The binder covers a largely hydrophobic, helical patch, edged by loops bearing lysines, on a DNA2/NAM7 helicase-like C-terminal domain-containing protein from Capnocytophaga. It is a 68-residue minibinder that meets this surface with its second and third helices.

Target sequence: MVKGTKDKNEQEYIGESCWFDVVGNGSGDSQVINEEIELLKEKISGLRKTYLGDIYVISPFKAVADKCREALNNFENVQCGTIHTFQGKEADVVFLVLGSHPDKVGSRQWASSKPNMLNVALTRAKKRCYVIGNKELWSQQPYFSVMAETMQ

Starting binder: MDEEIKKIIFEFQKFFSKGGSEQDKLVAKFLKKLYEKKEEYSKETLEMLEEMKKNYKKELDKFLKKLQ

The predicted pose of the binder on its target:
Amino acid sequence: MVKGTKDKNEQEYIGESCWFDVVGNGSGDSQVINEEIELLKEKISGLRKTYLGDIYVISPFKAVADKCREALNNFENVQCGTIHTFQGKEADVVFLVLGSHPDKVGSRQWASSKPNMLNVALTRAKKRCYVIGNKELWSQQPYFSVMAETMQ
Amino acid sequence: MDEEIKKIIFEFQKFFSKGGSEQDKLVAKFLKKLYEKKEEYSKETLEMLEEMKKNYKKELDKFLKKLQ
């Protein structure tokens, strides 16, 4: 199979759209998974070496989005929020930070009850969409199981 | 009714597979796999497809009119 040929103007970002599998521990009753936040910071730091345009960070949970915003405060052109934050907007690069305390399957069931979260993440990204979350736990949920198969 | 939704998902998959960008190909791959799974489809799935229509311009509108 012939690999895709790079254009001279093609931005590589931090690689092809993919799911970064993160197994993290919950903290108290929070949906925030600190290991996901740390990986997000690492990936955005790396991305900023070559890409200076807009980045959207989307989460199903407001607490996760707020934590992402706090953690990324020192980066330019990064916006964090839930799906309502980005209605009618788009960026070249979107991160979907899933969160969800491992013991709280109900939050994952709520977030996956409709395809809305994945639809927003997929349609707001013009070039790259990166998912950060526990692939094993989220793959047990509708739509996210399909996304896990889609994104090696 | 569910069969009509499946047909629309399949036609959207075909539309995005012709788009040419890496993101269009990702969306097409997701929709293909979604179509292949026996998941319940709903009014919310139709709403998702209408939102995609808004994001992908007149060409998608022409494509959807061909389904009617």

All structures and binding outcomes here are a computer model's predictions, and none is measured. Every edit is in the binder, and each mutant is made from the best design so far and compared with it.

## Positions 30 and 52

Q: The edits are p.Phe30Val and p.Met52Asn. Binder Phe30, in helix 2, rests against target Leu118, Leu122, Val146 and Met147, while Met52, in helix 3, grazes target Asn119. Would you keep this mutant or drop it?

A: Drop it; predicted binding suffers badly, and the binder cannot be placed reliably. Valine is probably too small to fill the hydrophobic site of the ring, though the polar asparagine may also contribute.

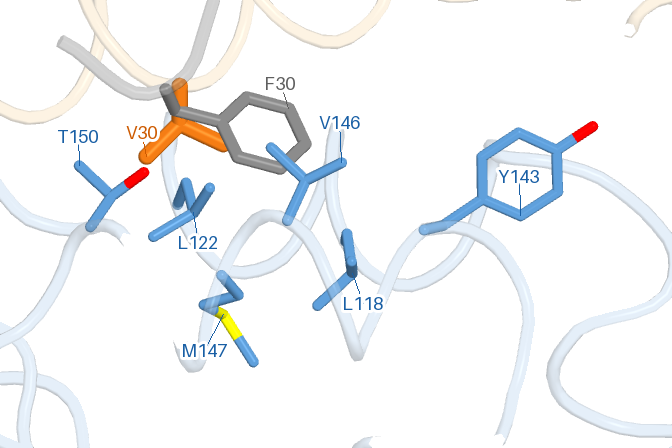
The p.Phe30Val site beside target Leu118, Leu122, Val146 and Met147, with the old side chain gray, the new one orange and target residues blue. In every panel, a dashed line is a polar contact in that particular model; the text goes by what most predictions agree on, which may be fewer bonds.

## Positions 28 and 29

Q: In binder helix 2, Ala28 has no lasting target contact, while Lys29 lies against target Thr150 and hydrogen-bonds to its backbone. Will the target be bound less tightly after p.Ala28Ser and p.Lys29Ile?

A: Yes, less tightly, according to the prediction, with no dependable bound arrangement. Isoleucine lacks the reach and charged tip of lysine, which may matter, but the edits are not separated.

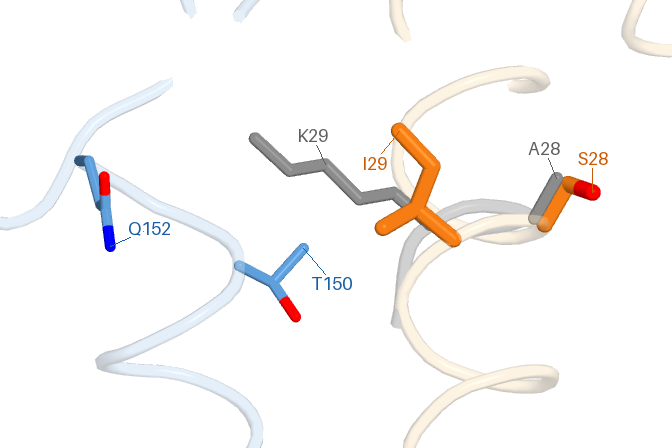
The p.Lys29Ile and p.Ala28Ser sites, with target Thr150 and Gln152.

## Positions 26 and 30

Q: Binder Leu26 touches target Leu122 and Met151, one turn along helix 2 from Phe30 and its hydrophobic partners. Would a mutant with p.Leu26Gln and p.Phe30Asn outcompete the best design so far?

A: No, it is predicted to lose by a wide margin, and its placement is uncertain. Two amides probably pay to shed water against a surface that offers few hydrogen bonds in return.

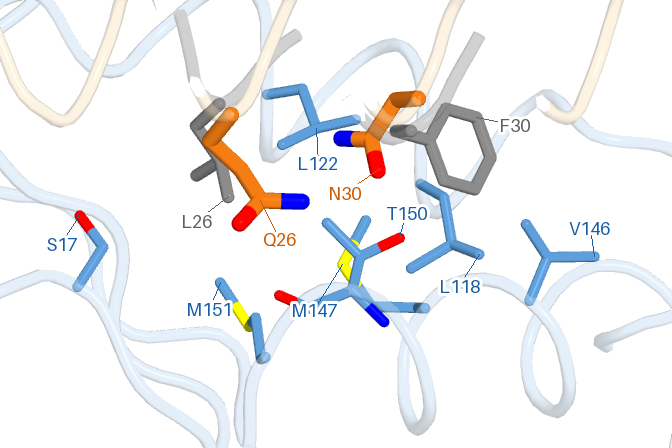
The p.Phe30Asn and p.Leu26Gln mutant laid onto the earlier design's pose, with target Leu118, Leu122, Val146 and Met151.

## Positions 33 and 45

Q: Binder Lys33, in helix 2, lies against target Glu149 and Thr150, and Thr45, in helix 3, brushes target Pro115 and Tyr143. Is p.Lys33Tyr with p.Thr45Ser a gain, a loss or neutral for binding?

A: Neutral in the prediction, so neither edit is kept. Tyr33 touches the same partners, and Ser45 has no steady contact. Binder Phe30 now reaches target Thr150, and binder Asn55 meets target Thr123. Tyrosine apparently covers this spot about as well as lysine.

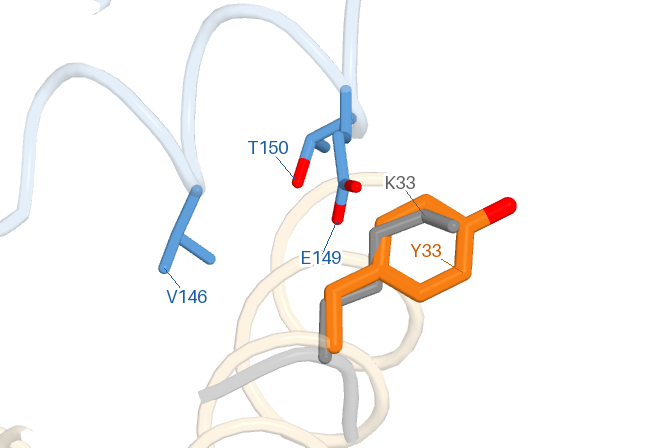
The p.Lys33Tyr site, with target Val146, Glu149 and Thr150.

## Positions 19 and 29

Q: Binder Gly19 sits in a loop with no steady target contact, and Lys29 bonds to the backbone of target Thr150. Would p.Gly19Pro with p.Lys29Ile bind better or worse than the best design so far?

A: Worse, as modelled, and no clear docking emerges. A second loss involving Ile29 casts suspicion on it, although proline could also strain a loop that relies on glycine's flexibility.

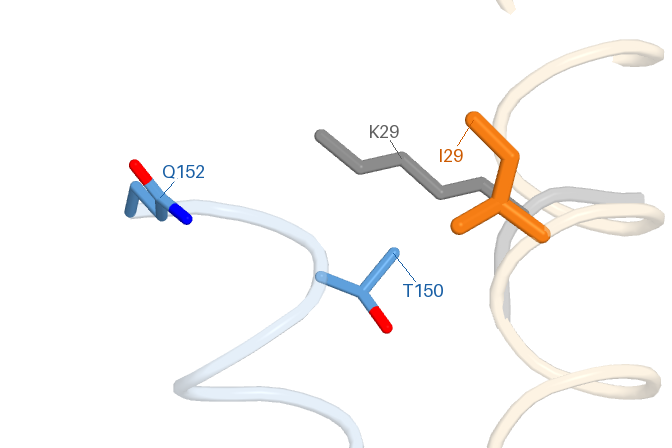
The p.Lys29Ile site, with target Thr150 and Gln152.

## Positions 23 and 29

Q: This mutant has p.Gln23Trp and p.Lys29Ser. In binder helix 2, Gln23 hydrogen-bonds to the backbone of target Leu122 and nestles against target Ala125, Lys126 and Lys127, while Lys29 holds target Thr150. Keep it or drop it?

A: Drop it; computed binding suffers, and the new contacts are uncertain. Tryptophan may be too bulky for the glutamine's niche, and serine too short to reach the target.

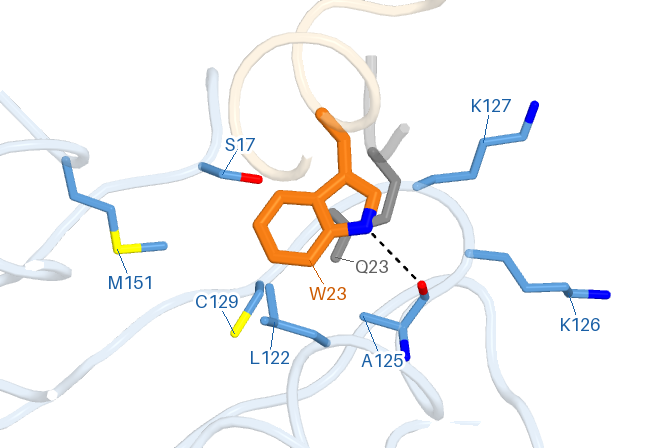
The p.Gln23Trp site, with target Leu122, Ala125, Lys126 and Lys127.

## Positions 30 and 48

Q: Binder Phe30 occupies the hydrophobic patch, and Met48, in helix 3, touches target Pro115 and Asn119. Will the target be bound less tightly after p.Phe30Val and p.Met48Leu?

A: Yes, weaker binding is predicted, without a trustworthy pose. Val30 is again the likely cause. The loss is smaller than when it accompanies p.Met52Asn, suggesting that p.Met48Leu is the better tolerated companion.

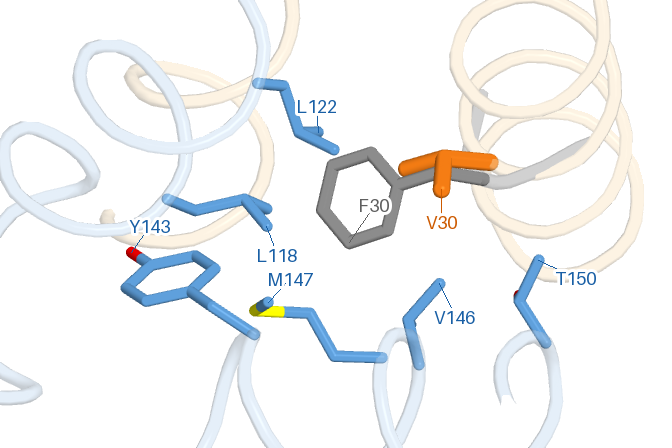
The p.Phe30Val site, with target Leu118, Leu122, Val146 and Met147.

## Positions 34 and 55

Q: Binder Leu34, in helix 2, leans on target Tyr143 and Val146, while Asn55, in helix 3, has no regular target partner. Would p.Leu34Tyr with p.Asn55Trp outcompete the best design so far?

A: No, it is expected to lose heavily, and the model settles on no binding mode. Either large aromatic side chain could crowd the interface.

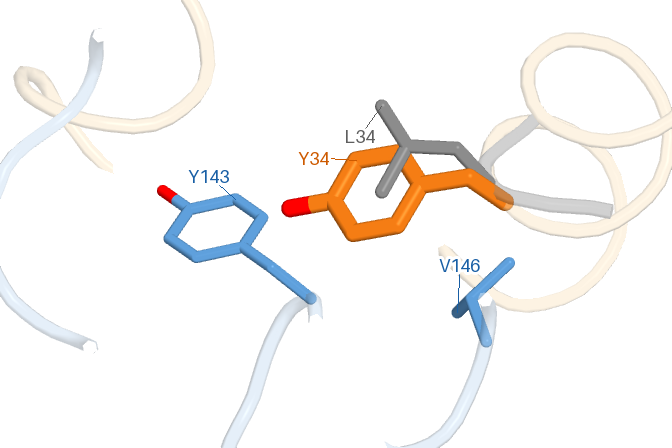
The p.Leu34Tyr site, with target Tyr143 and Val146.

## Positions 53 and 59

Q: Neither Lys53 nor Glu59, both in binder helix 3, consistently touches the target. How would you label p.Lys53Leu with p.Glu59Lys: gain, loss or neutral?

A: A large predicted gain, and both edits are carried forward. Neither new residue steadily touches the target, but the binder shifts. Its Leu26, Lys33 and Thr45 gain contacts with target Thr150, Val146 and Pro115, respectively. Binder Lys29 loses its hydrogen bond, and Lys33 leaves target Glu149 and Thr150. These contacts do not explain the gain; an effect on the binder's own fold is possible.

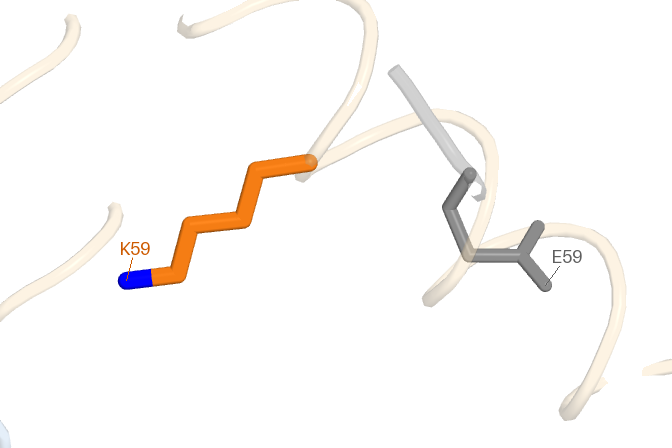
The p.Glu59Lys site, with the earlier binder laid onto the mutant's pose and no target residue near enough to draw.

## Positions 30 and 45

Q: Binder Phe30 still contacts target Leu118, Leu122, Val146 and Met147, and binder Thr45 now rests on target Pro115 and Tyr143. Would p.Phe30Ile with p.Thr45Leu bind better or worse?

A: Worse, by prediction. Ile30 keeps both leucines and reaches target Thr150 but loses Val146 and Met147, while Leu45 retains only target Tyr143. Among other changes, binder Gln23 loses its hydrogen bond, and binder Glu22 nears the like-charged target Glu16. Isoleucine seems unable to span the patch as the ring does, though Leu45 may share the blame.

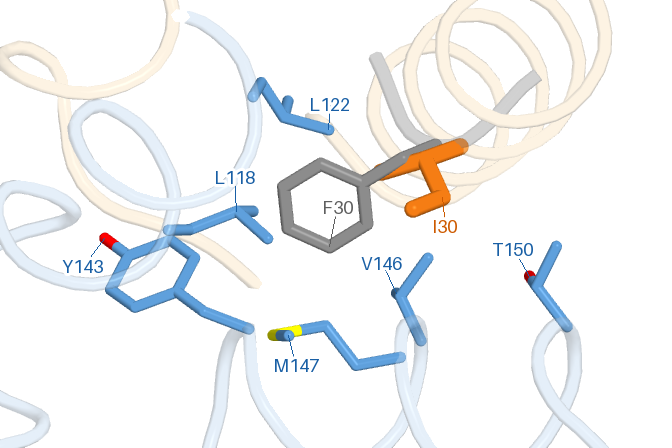
The p.Phe30Ile site, with target Leu118, Leu122, Val146, Met147 and Thr150.

## Positions 46 and 48

Q: The edits are p.Leu46Val and p.Met48Glu, in helix 3. Binder Leu46 has no stable target contact, while Met48 now touches target Lys114, Pro115 and Asn116. Would you keep this mutant?

A: Keep it; modelled binding improves, so both edits stay. Val46 remains out of steady contact, and Glu48 touches only target Lys114, which loses its salt bridge to binder Glu44. Binder Lys37 gains a salt bridge with target Glu149, and binder Met52 meets target Asn116. An acid plausibly suits the neighbouring lysine, but neither edit is tested alone.

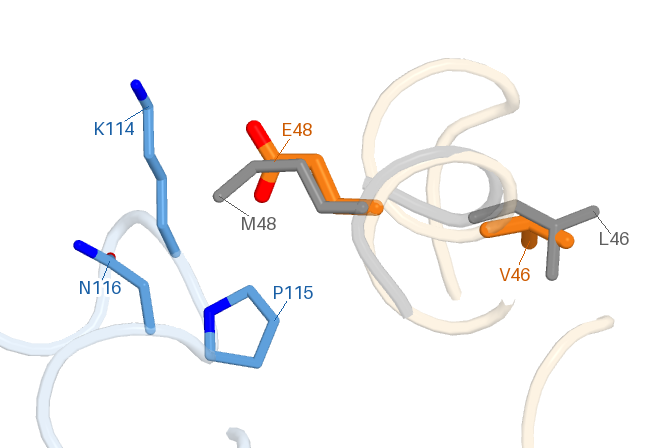
The p.Met48Glu and p.Leu46Val sites, with target Lys114, Pro115 and Asn116.

## Positions 41 and 52

Q: Binder Tyr41, in a loop, touches target Tyr143, and binder Met52 covers target Pro115, Asn116 and Asn119. Will the target be held less tightly after p.Tyr41Phe and p.Met52Ala?

A: Yes, far less tightly in the model. Phe41 preserves its contact, whereas Ala52 holds none. Losing methionine's reach is the likelier cause, in line with the earlier p.Met52Asn mutant, although the tyrosine hydroxyl could matter too.

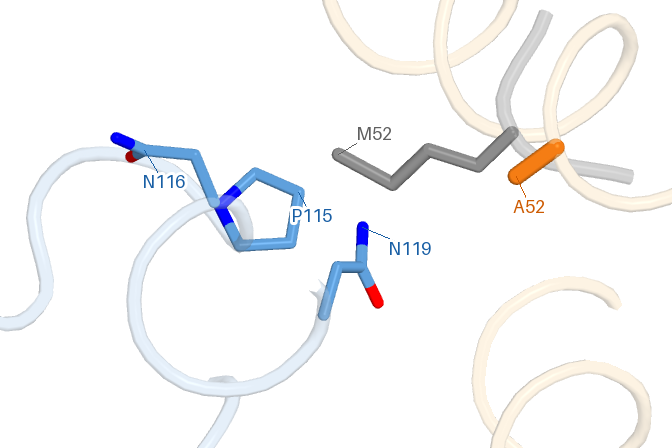
The p.Met52Ala site, with target Pro115, Asn116 and Asn119.

## Positions 27 and 56

Q: Binder Val27, in helix 2, touches target Leu122, and binder Tyr56, in helix 3, touches target Thr123. Would p.Val27Tyr with p.Tyr56Phe outcompete the best design so far?

A: Yes, the prediction suggests it would, and both edits are retained. Tyr27 lies across target Asn119, Leu122 and Thr123 and hydrogen-bonds to Asn119. Phe56 has no steady target contact, and binder Met52 lets go of target Asn116. Tyrosine may suit this partly polar surface, but Phe56 could also help from within the binder.

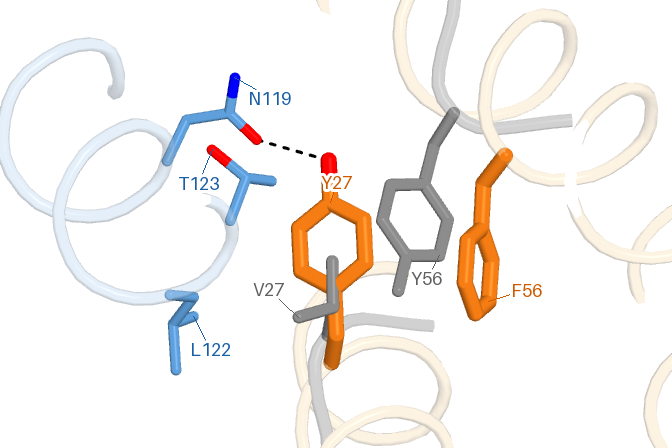
The p.Val27Tyr and p.Tyr56Phe sites, with target Asn119, Leu122 and Thr123.

## Positions 34 and 48

Q: Binder Leu34 contacts target Tyr143 and Val146, and binder Glu48 now forms a salt bridge with target Lys114. Is p.Leu34Ile with p.Glu48Tyr a gain, a loss or neutral?

A: A loss of predicted binding. Ile34 keeps both partners, while Tyr48 trades the salt bridge for contacts with target Pro115 and Asn116 and a hydrogen bond to Asn119. The charge pair may be worth more, or isoleucine's branching may fit less well.

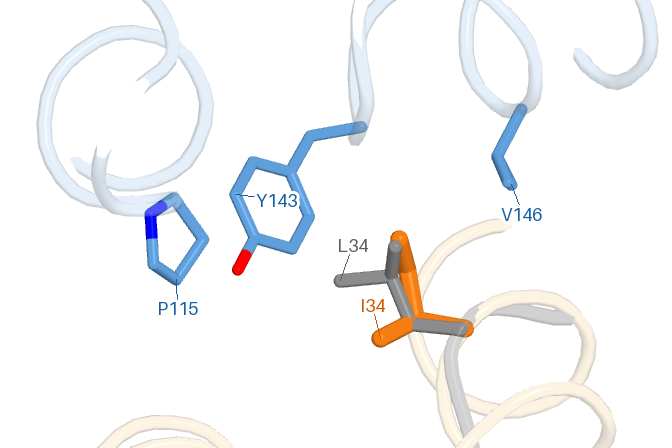
The p.Leu34Ile site, with target Pro115, Tyr143 and Val146.

## Positions 23 and 50

Q: Binder Gln23 bonds to the backbone of target Leu122, while Glu50, in binder helix 3, has no lasting target contact. Would p.Gln23Pro with p.Glu50Lys bind better or worse?

A: Much worse, as computed, with no convincing placement. Proline cannot donate that hydrogen bond and may distort helix 2, though the charge reversal could contribute.

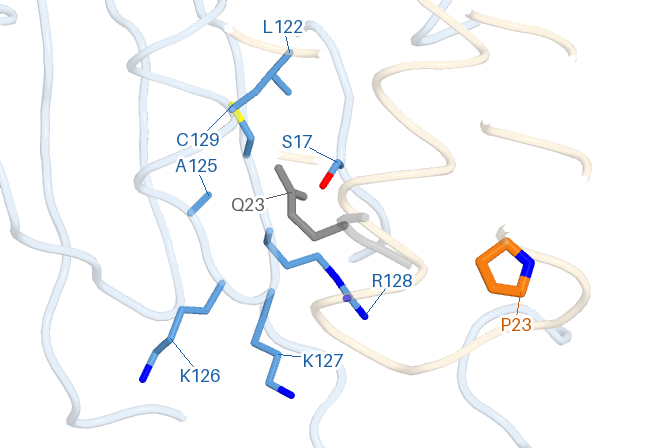
The p.Gln23Pro mutant laid onto the earlier design's pose, with target Leu122, Ala125, Lys126 and Lys127.

## Positions 27 and 33

Q: This mutant has p.Tyr27Thr and p.Lys33Thr. Binder Tyr27 spans target Asn119, Leu122 and Thr123, and binder Lys33 touches target Val146 and Thr150. Keep it or drop it?

A: Either way; predicted binding hardly shifts, and the edits are not carried forward. Thr27 touches only target Leu122, and Thr33 only target Val146. In the binder, Lys29 loses the hydrogen bond it had regained, Lys37 loses its salt bridge, and Met52 recovers target Asn116. The contacts do not explain the tie, which suggests that Tyr27 is dispensable.

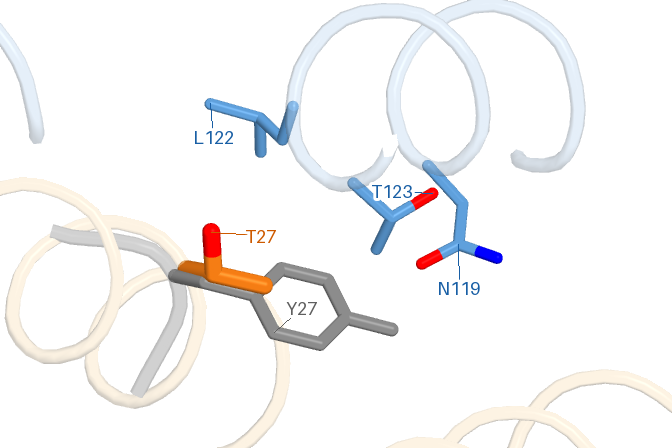
The p.Tyr27Thr site, with target Asn119, Leu122 and Thr123.

## What the target wants

The best design overall carries p.Val27Tyr, p.Leu46Val, p.Met48Glu, p.Lys53Leu, p.Tyr56Phe and p.Glu59Lys, and is predicted to bind far better than the start.

Final binder: MDEEIKKIIFEFQKFFSKGGSEQDKLYAKFLKKLYEKKEEYSKETVEELEEMLKNFKKKLDKFLKKLQ

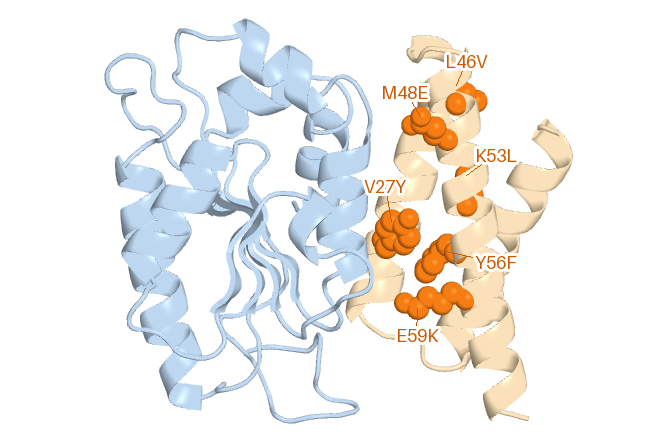
The whole final complex, with the target pale blue, the binder pale orange and side chains that differ from the start as orange spheres.

Because the edits come in pairs, preferences at single positions are inferences. The predictions favor a hydrophobic face on binder helix 2, with Phe30 between Leu26 and Leu34, covering target Leu118, Leu122, Val146 and their neighbours. On helix 3 they favor a long nonpolar side chain, Met52, against target Pro115 and Asn119.

Around this core, they favor binder Gln23 bonding to the backbone of target Leu122, binder Lys29 beside target Thr150, and complementary charges, with binder Glu48 and Lys37 facing target Lys114 and Glu149. Binder positions 27 and 33 appear tolerant, while positions away from the interface, such as the pair 53 and 59, can matter greatly.

The predictions argue against shrinking the core side chains or making them polar, putting proline or tryptophan at binder position 23, and adding aromatic bulk at positions 34 and 55 together.